The target was an HPr domain-containing protein from Lachnospiraceae.

Target sequence: MKERKIRLKTVQDAKDFVAKAVKCDFDIDVHFNSSFIIDGKSILGVLSLDLKNVLTIRYFGDNSDFETFLDLHDASRDSAA

Starting binder sequence: SNMTRAEQLHAELLRILRDIASKKEISPAERRRYTRQLESIDRQLKRELGLADTAARRRAARRAIDKFLDYVARQQ

Predicted starting complex, target first:
């Protein structure tokens, strides 16, 4: 339903992402490519992805703290540059 | 001392994943060994980052490990 593009530059960013994600009562999918989807609530999964690249976050639900975090790490404009 | 323990664990994780990705095939014994290594890294990361080691998080880690190992198998 919702799709967000983010970049997590550091291990701390990844930790903060997971900490916010686990508080959501809905599943959060992190896409590296069309065929490889990781559970956003897993620190191992999130850190297995190439943090240099833009990550696509997909979910169905609402959580203001999580969505504010996504806004702070937004990378949707990186492809326009 | 120039890197945090969490950063060292992250680098080790990426090294293991690159080693896995370099292989054309993974034997059942290799798969078990990689799984144990990755589960150990998961436990240590949670400890270093102050994330609770819950059954839900262990299940999520196992799913991620299986997905990565299955993804490599599909690239042959």
């Amino acid at each position: 339903m919702k799709e967000r593009k983010i970049r997590l530059k550091t291990v701390q960013d990844a930790k903060d992402f997971v900490a916010k994600a686990v508080k959501c009562d809905f599943d959060i999918d992190v896409h590296f490519n069309s065929s490889f989807i990781i559970d956003g609530k897993s620190i191992l999964g999130v850190l297995s992805l190439d943090l240099k690249n833009v990550l696509t976050i997909r979910y169905f639900g609402d959580n203001s703290d999580f969505e504010t975090f996504l806004d702070l790490h937004d990378a949707s404009r990186d492809s326009a540059a | 001392s120039n890197m945090t323990r969490a950063e060292q664990l992250h680098a080790e994780l990426l090294r293991i994943l690159r080693d896995i990705a370099s292989k054309k095939e993974i034997s059942p014994a290799e798969r078990r060994r990689y799984t144990r290594q990755l589960e150990s890294i998961d436990r240590q990361l949670k400890r270093e980052l102050g994330l609770a080691d819950t059954a839900a998080r262990r299940r999520a880690a196992r799913r991620a490990i299986d997905k990565f190992l299955d993804y490599v198998a599909r690239q042959q």

Every structure and binding outcome described here was predicted by computation, and none was measured.

The first candidate carried the binder replacements R57K and Y71F, both in helix 3, and ranked about level with the starting sequence. K57 kept the positive charge and lay against target V22 as arginine had. F71 only grazed target F36, where tyrosine had made no steady contact. Neither replacement was kept.

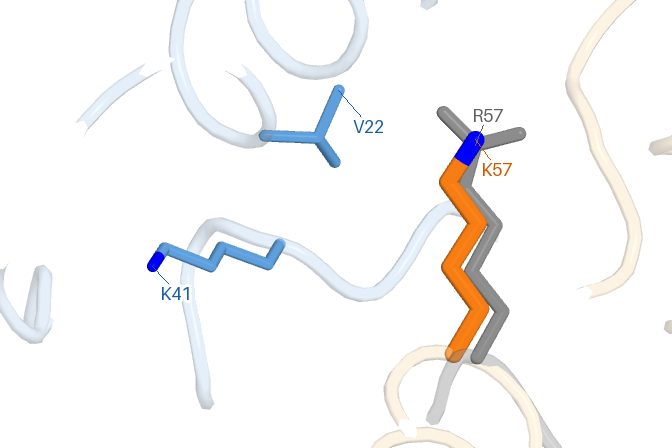
R57K beside target V22 and K41, with the old side chain in gray, the new one in orange and target residues in blue. Only one of the repeated predictions is pictured each time, with dashes for its possible hydrogen bonds; the text counts only contacts that most of the models share.

With R36Q in helix 2 and L69F in helix 3, predicted affinity rose. Neither position touched the target consistently before or after, although binder Y71 now rested on target S35. Any effect was probably indirect, and could not be assigned to either replacement. This candidate became the parent sequence.

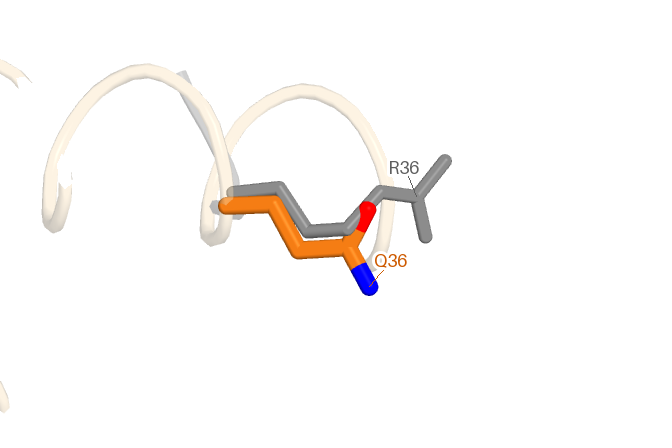
R36Q, with no target residue near enough to be drawn.

L17E in helix 1 and L51R in the loop before helix 3 ranked far lower than the parent sequence and were dropped. The leucines had met target S48 and I43, respectively, whereas the candidate could not be placed reliably on the target. Putting charges where nonpolar side chains had packed was a plausible cause.

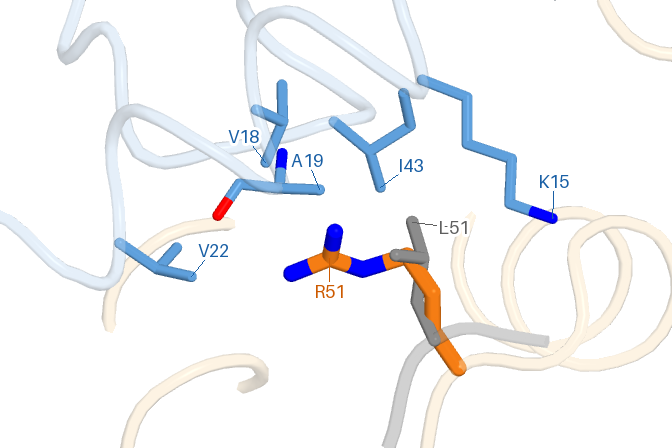
L51R among target K15, V18, A19, V22 and I43.

H10K in helix 1 and D42N in helix 2 were predicted to weaken binding greatly. K10 still lay against target V11, L47 and L51 but lacked histidine's hydrogen bond to the backbone of target L47. N42 stayed on target L44 without aspartate's charge. Either loss could have mattered, and the parent sequence stood.

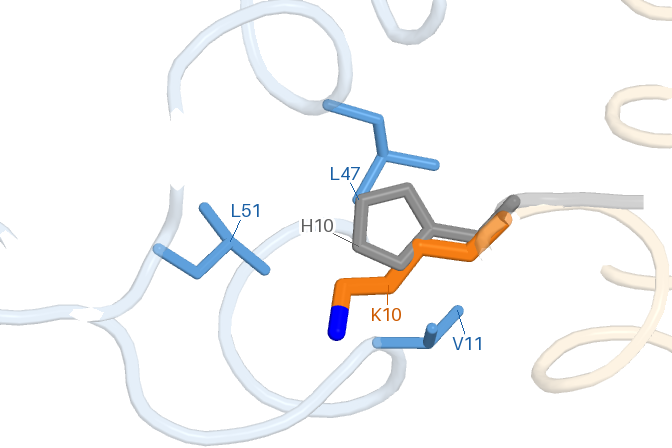
H10K beside target V11, L47 and L51.

The single replacement F68Y, in helix 3, ranked higher and was carried forward. Both rings lay against target F36. Elsewhere, binder L51 gained contact with target A19, while binder H10 lost touch with target L51. The added hydroxyl had no evident partner, so the contacts did not clearly explain the gain.

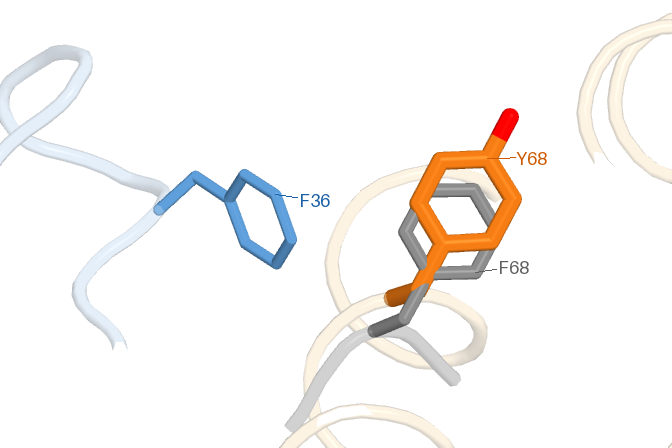
F68Y next to target F36.

Predicted affinity fell when the reversal Y68F was combined with R74H in helix 3. F68 remained on target F36, but H74 lost arginine's hydrogen bond to the backbone of target S35, and binder L51 left target A19. Given the preceding result, the reversal alone might have accounted for the fall. Both replacements were discarded.

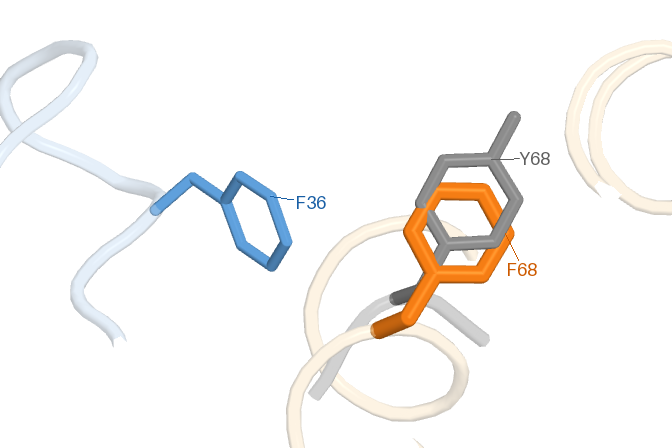
Y68F next to target F36.

M3R in helix 1 and R57Q in helix 3 left predicted affinity about unchanged and were not adopted. R3 gave up methionine's contacts with target V11 and Q12, and Q57 only brushed target V22 and K41 where arginine had packed against V22. New contacts, from binder H10 to target L51 and binder K46 to target I43, may have compensated.

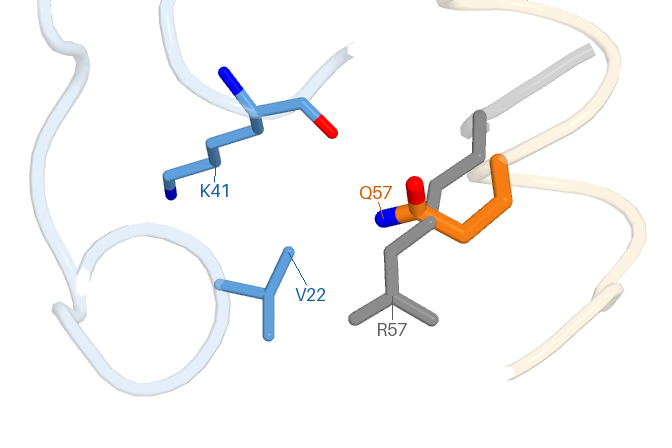
R57Q near target V22 and K41.

A candidate with E7L in helix 1 and L38H and D42S in helix 2 was expected to be a far weaker binder and was set aside. It had no dependable bound arrangement. In the parent sequence, E7 had met target V11, while D42 lay against target L44 and L38 skimmed it. Disturbed packing around that leucine was one possible cause, though no replacement was isolated.

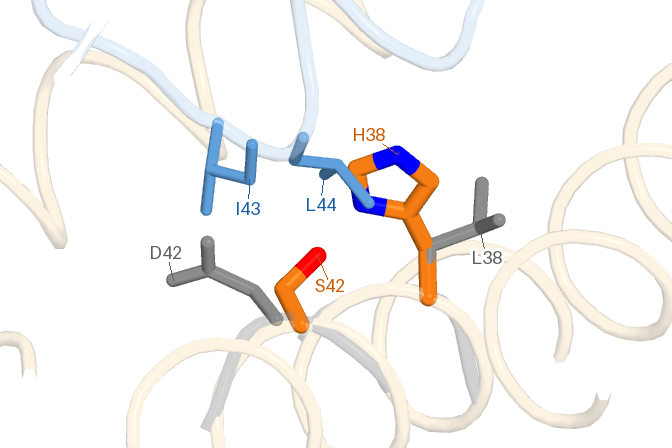
D42S and L38H near target I43 and L44, with the candidate overlaid on the pose of the parent sequence.

I16T in helix 1, with K46W and E48D in helix 2, made no appreciable difference to the ranking. Position 16 stayed off the interface. W46 spread over target V18, V22 and I43, where lysine had only grazed I43, and D48 formed a new salt bridge with target K15. Other contacts also appeared, but binder L51 lost target A19 and I43, and binder Y68 lost target F36. Gains and losses apparently cancelled, and the parent sequence was retained.

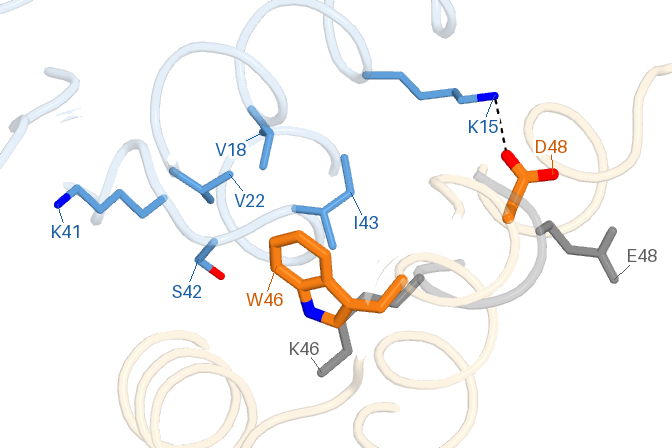
K46W and E48D among target K15, V18, V22, K41, S42 and I43.

L51F in the loop, with A55P and A60L in helix 3, was predicted to strengthen binding. F51 kept leucine's contacts with target V18, A19 and I43 and also reached target K15. L60 added target K41 to alanine's contact with target D39, while position 55 remained away from the target. The larger nonpolar side chains may have outweighed the loss of binder R63's salt bridge with target D39. All three replacements entered the parent sequence, their separate contributions unknown.

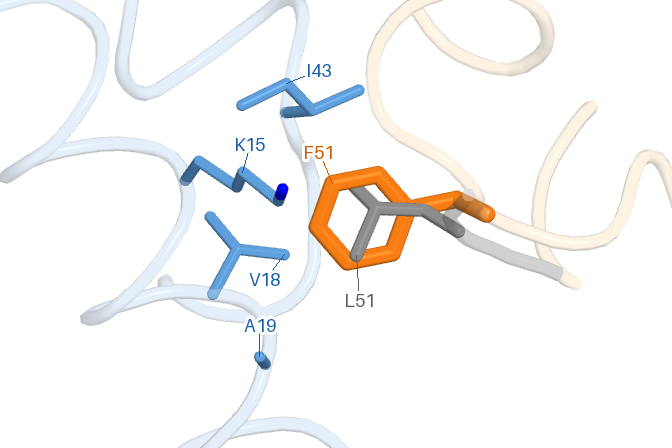
L51F among target K15, V18, A19 and I43.

Predicted affinity fell sharply with L13F in helix 1 and L45A in helix 2, and neither was kept. F13 added target S48 to leucine's contacts with target L44 and L47, but A45 scarcely reached target L47, which leucine had covered. Binder L60 also shifted from target D39 to S42. Crowding by the ring or a gap left by alanine could have spoiled the fit.

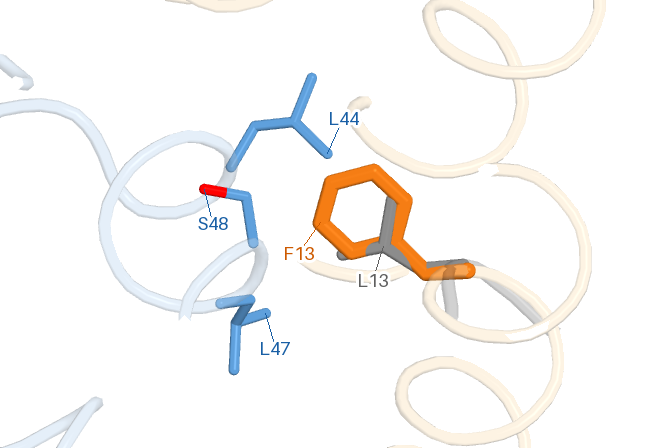
L13F beside target L44, L47 and S48.

A64T, in helix 3, ranked alongside the parent sequence and was not carried forward. Alanine had lightly touched target S42 and G45, whereas threonine hydrogen-bonded to the former and packed against the latter. Binder A61, however, lost target L44. That loss, or the cost of taking a hydroxyl out of water, may have offset the new bond.

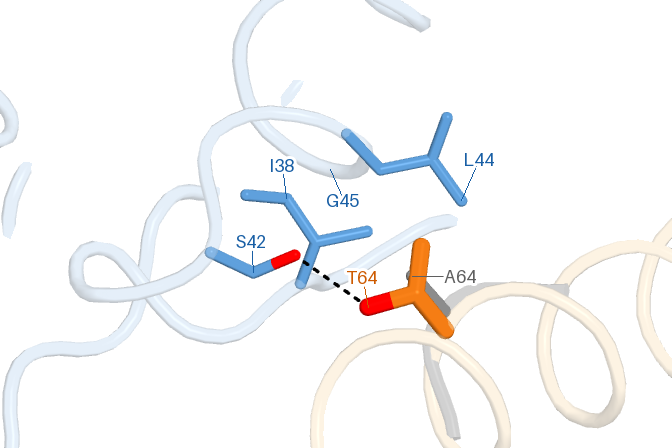
A64T near target I38, S42, L44 and G45.

The helix 1 pair M3L and L17Q was expected to bind about as well as the parent sequence, which stayed in place. L3 met target V11 and Q12 as methionine had. Q17 kept leucine's contact with target S48 and added a hydrogen bond to its backbone, suggesting that this position could accommodate a neutral polar side chain.

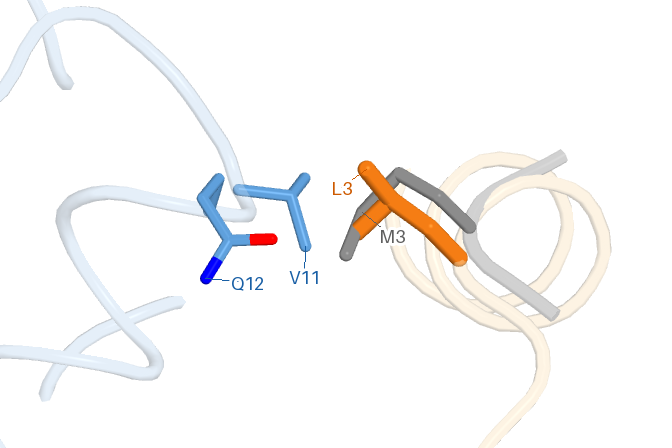
M3L beside target V11 and Q12.

H10V in helix 1, with A61H and R74Q in helix 3, ranked far lower and was rejected. V10 retained target V11 and L47 but lost target L51 and the hydrogen bond to the target L47 backbone. H61 stayed on target L44, and Q74 merely brushed target S35 in place of arginine's hydrogen bond. The L47 bond had also vanished with H10K, which hinted at its importance, although neither H10 replacement was made alone.

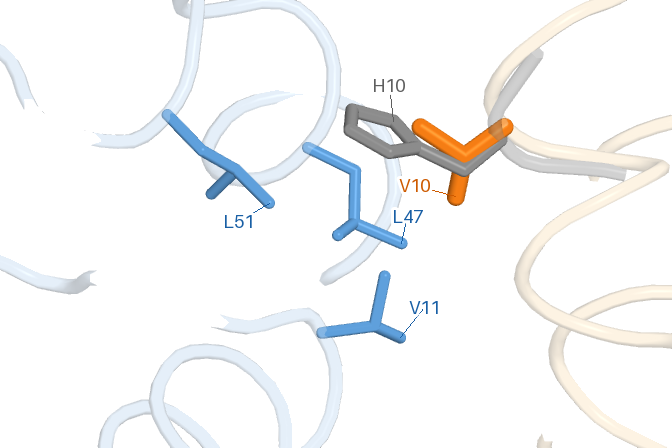
H10V beside target V11, L47 and L51.

Y71F, made by itself in helix 3, left predicted affinity essentially where it was and was not retained. Either ring lay against target S35 and F36, so the hydroxyl appeared dispensable here, in contrast to the one at binder position 68.

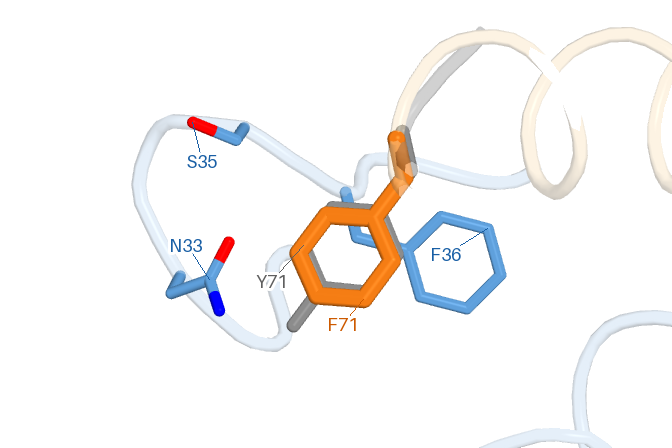
Y71F near target N33, S35 and F36.

The candidate bearing A61V in helix 3 was expected to be a weaker binder. Although larger, valine made only marginal contact with target L44, where alanine had packed. Binder I65 lost that leucine too, and binder L60 lost target D39 and K41. The branched side chain probably kept the helix from seating closely, and alanine was retained.

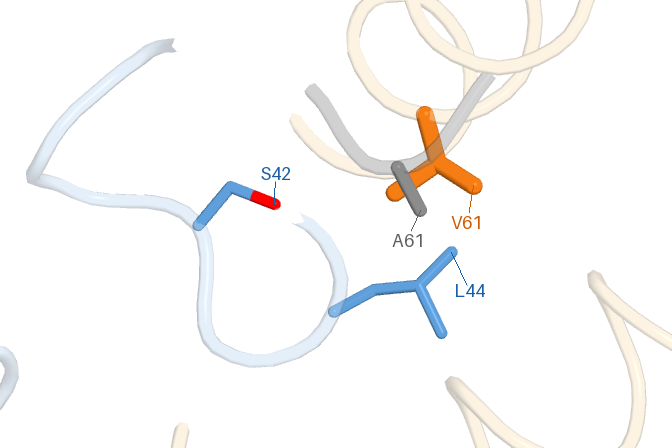
A61V beside target S42 and L44.

With R74K, near the end of helix 3, the ranking held about steady and the parent sequence was unchanged. Lysine preserved the charge but had no lasting target contact, so arginine's hydrogen bond to the backbone of target S35 seemed to contribute little.

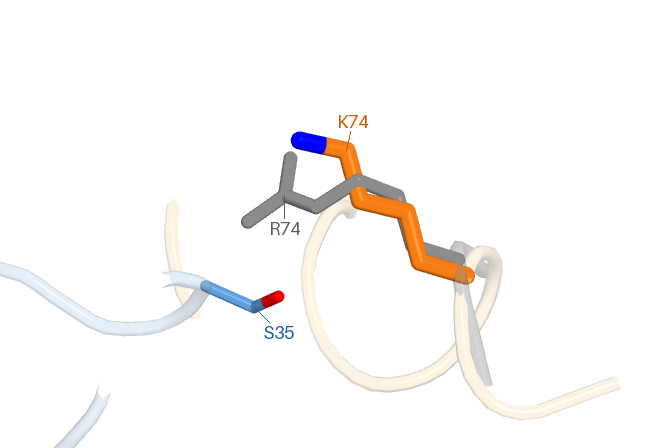
R74K near target S35.

L17F in helix 1 and A61S in helix 3 were predicted to weaken binding and were dropped. F17 and S61 kept the existing contacts with target S48 and L44, respectively, but binder M3 left target V11 and Q12, and binder E7 left target V11. The bulky ring may have shifted helix 1, or serine's hydroxyl may have been poorly suited to the nonpolar target L44.

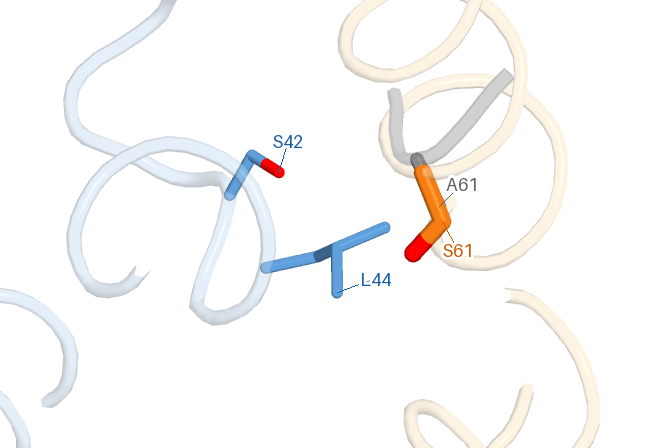
A61S beside target S42 and L44.

A61N and Y68V, both in helix 3, ranked lower and were not kept. N61 exchanged alanine's packing against target L44 for a hydrogen bond to target S42. V68 still met target F36, but without an aromatic ring. Reduced nonpolar packing at either site could have outweighed that bond and a new one from binder Y71 to target N33.

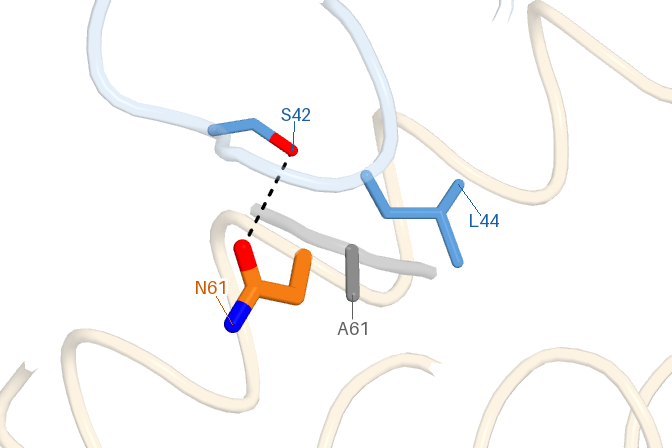
A61N beside target S42 and L44.

The best design overall carried R36Q, L51F, A55P, A60L, F68Y and L69F. It ranked far higher than the starting sequence, and its interface was predicted with confidence.

Final binder sequence: SNMTRAEQLHAELLRILRDIASKKEISPAERRRYTQQLESIDRQLKRELGFADTPARRRLARRAIDKYFDYVARQQ

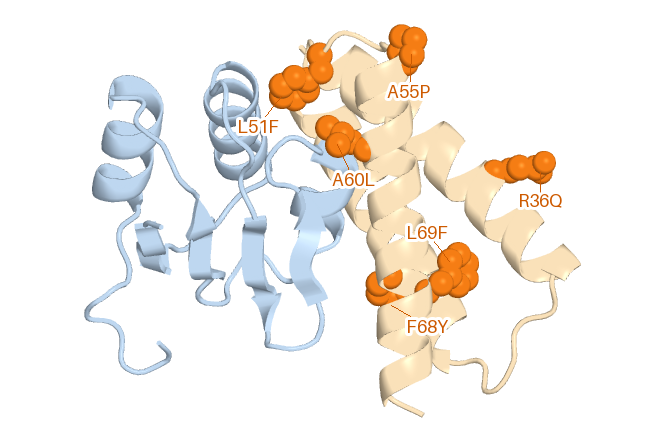
The whole final complex, with the target in pale blue, the binder in pale orange and side chains that differ from the start as orange spheres.

Taken together, the predictions favored a binder that closely covered the nonpolar target residues I43, L44 and L47. Binder L13, L45, L49 and I65 supplied aliphatic packing there, D42 lay against target L44, and H10 combined packing with a hydrogen bond to the target L47 backbone. Binder position 61 appeared to need a small nonpolar side chain: every candidate that replaced alanine ranked lower, though only valine was tested alone. Tyrosine was favored over phenylalanine at binder position 68, against target F36. An aromatic ring at binder position 51, over target K15, V18, A19 and I43, and leucine at binder position 60, against target D39 and K41, were favored as part of a group with P55.

Binder positions 3, 57, 71 and 74 tolerated some change, and extra hydrogen bonds or salt bridges did not reliably raise predicted affinity. On the evidence of combined replacements, the predictions argued against introducing charges at binder positions 17 and 51, replacing H10 or D42, and resizing L13 and L45. New contacts were best sought where they left the packing around target L44 and L47 intact.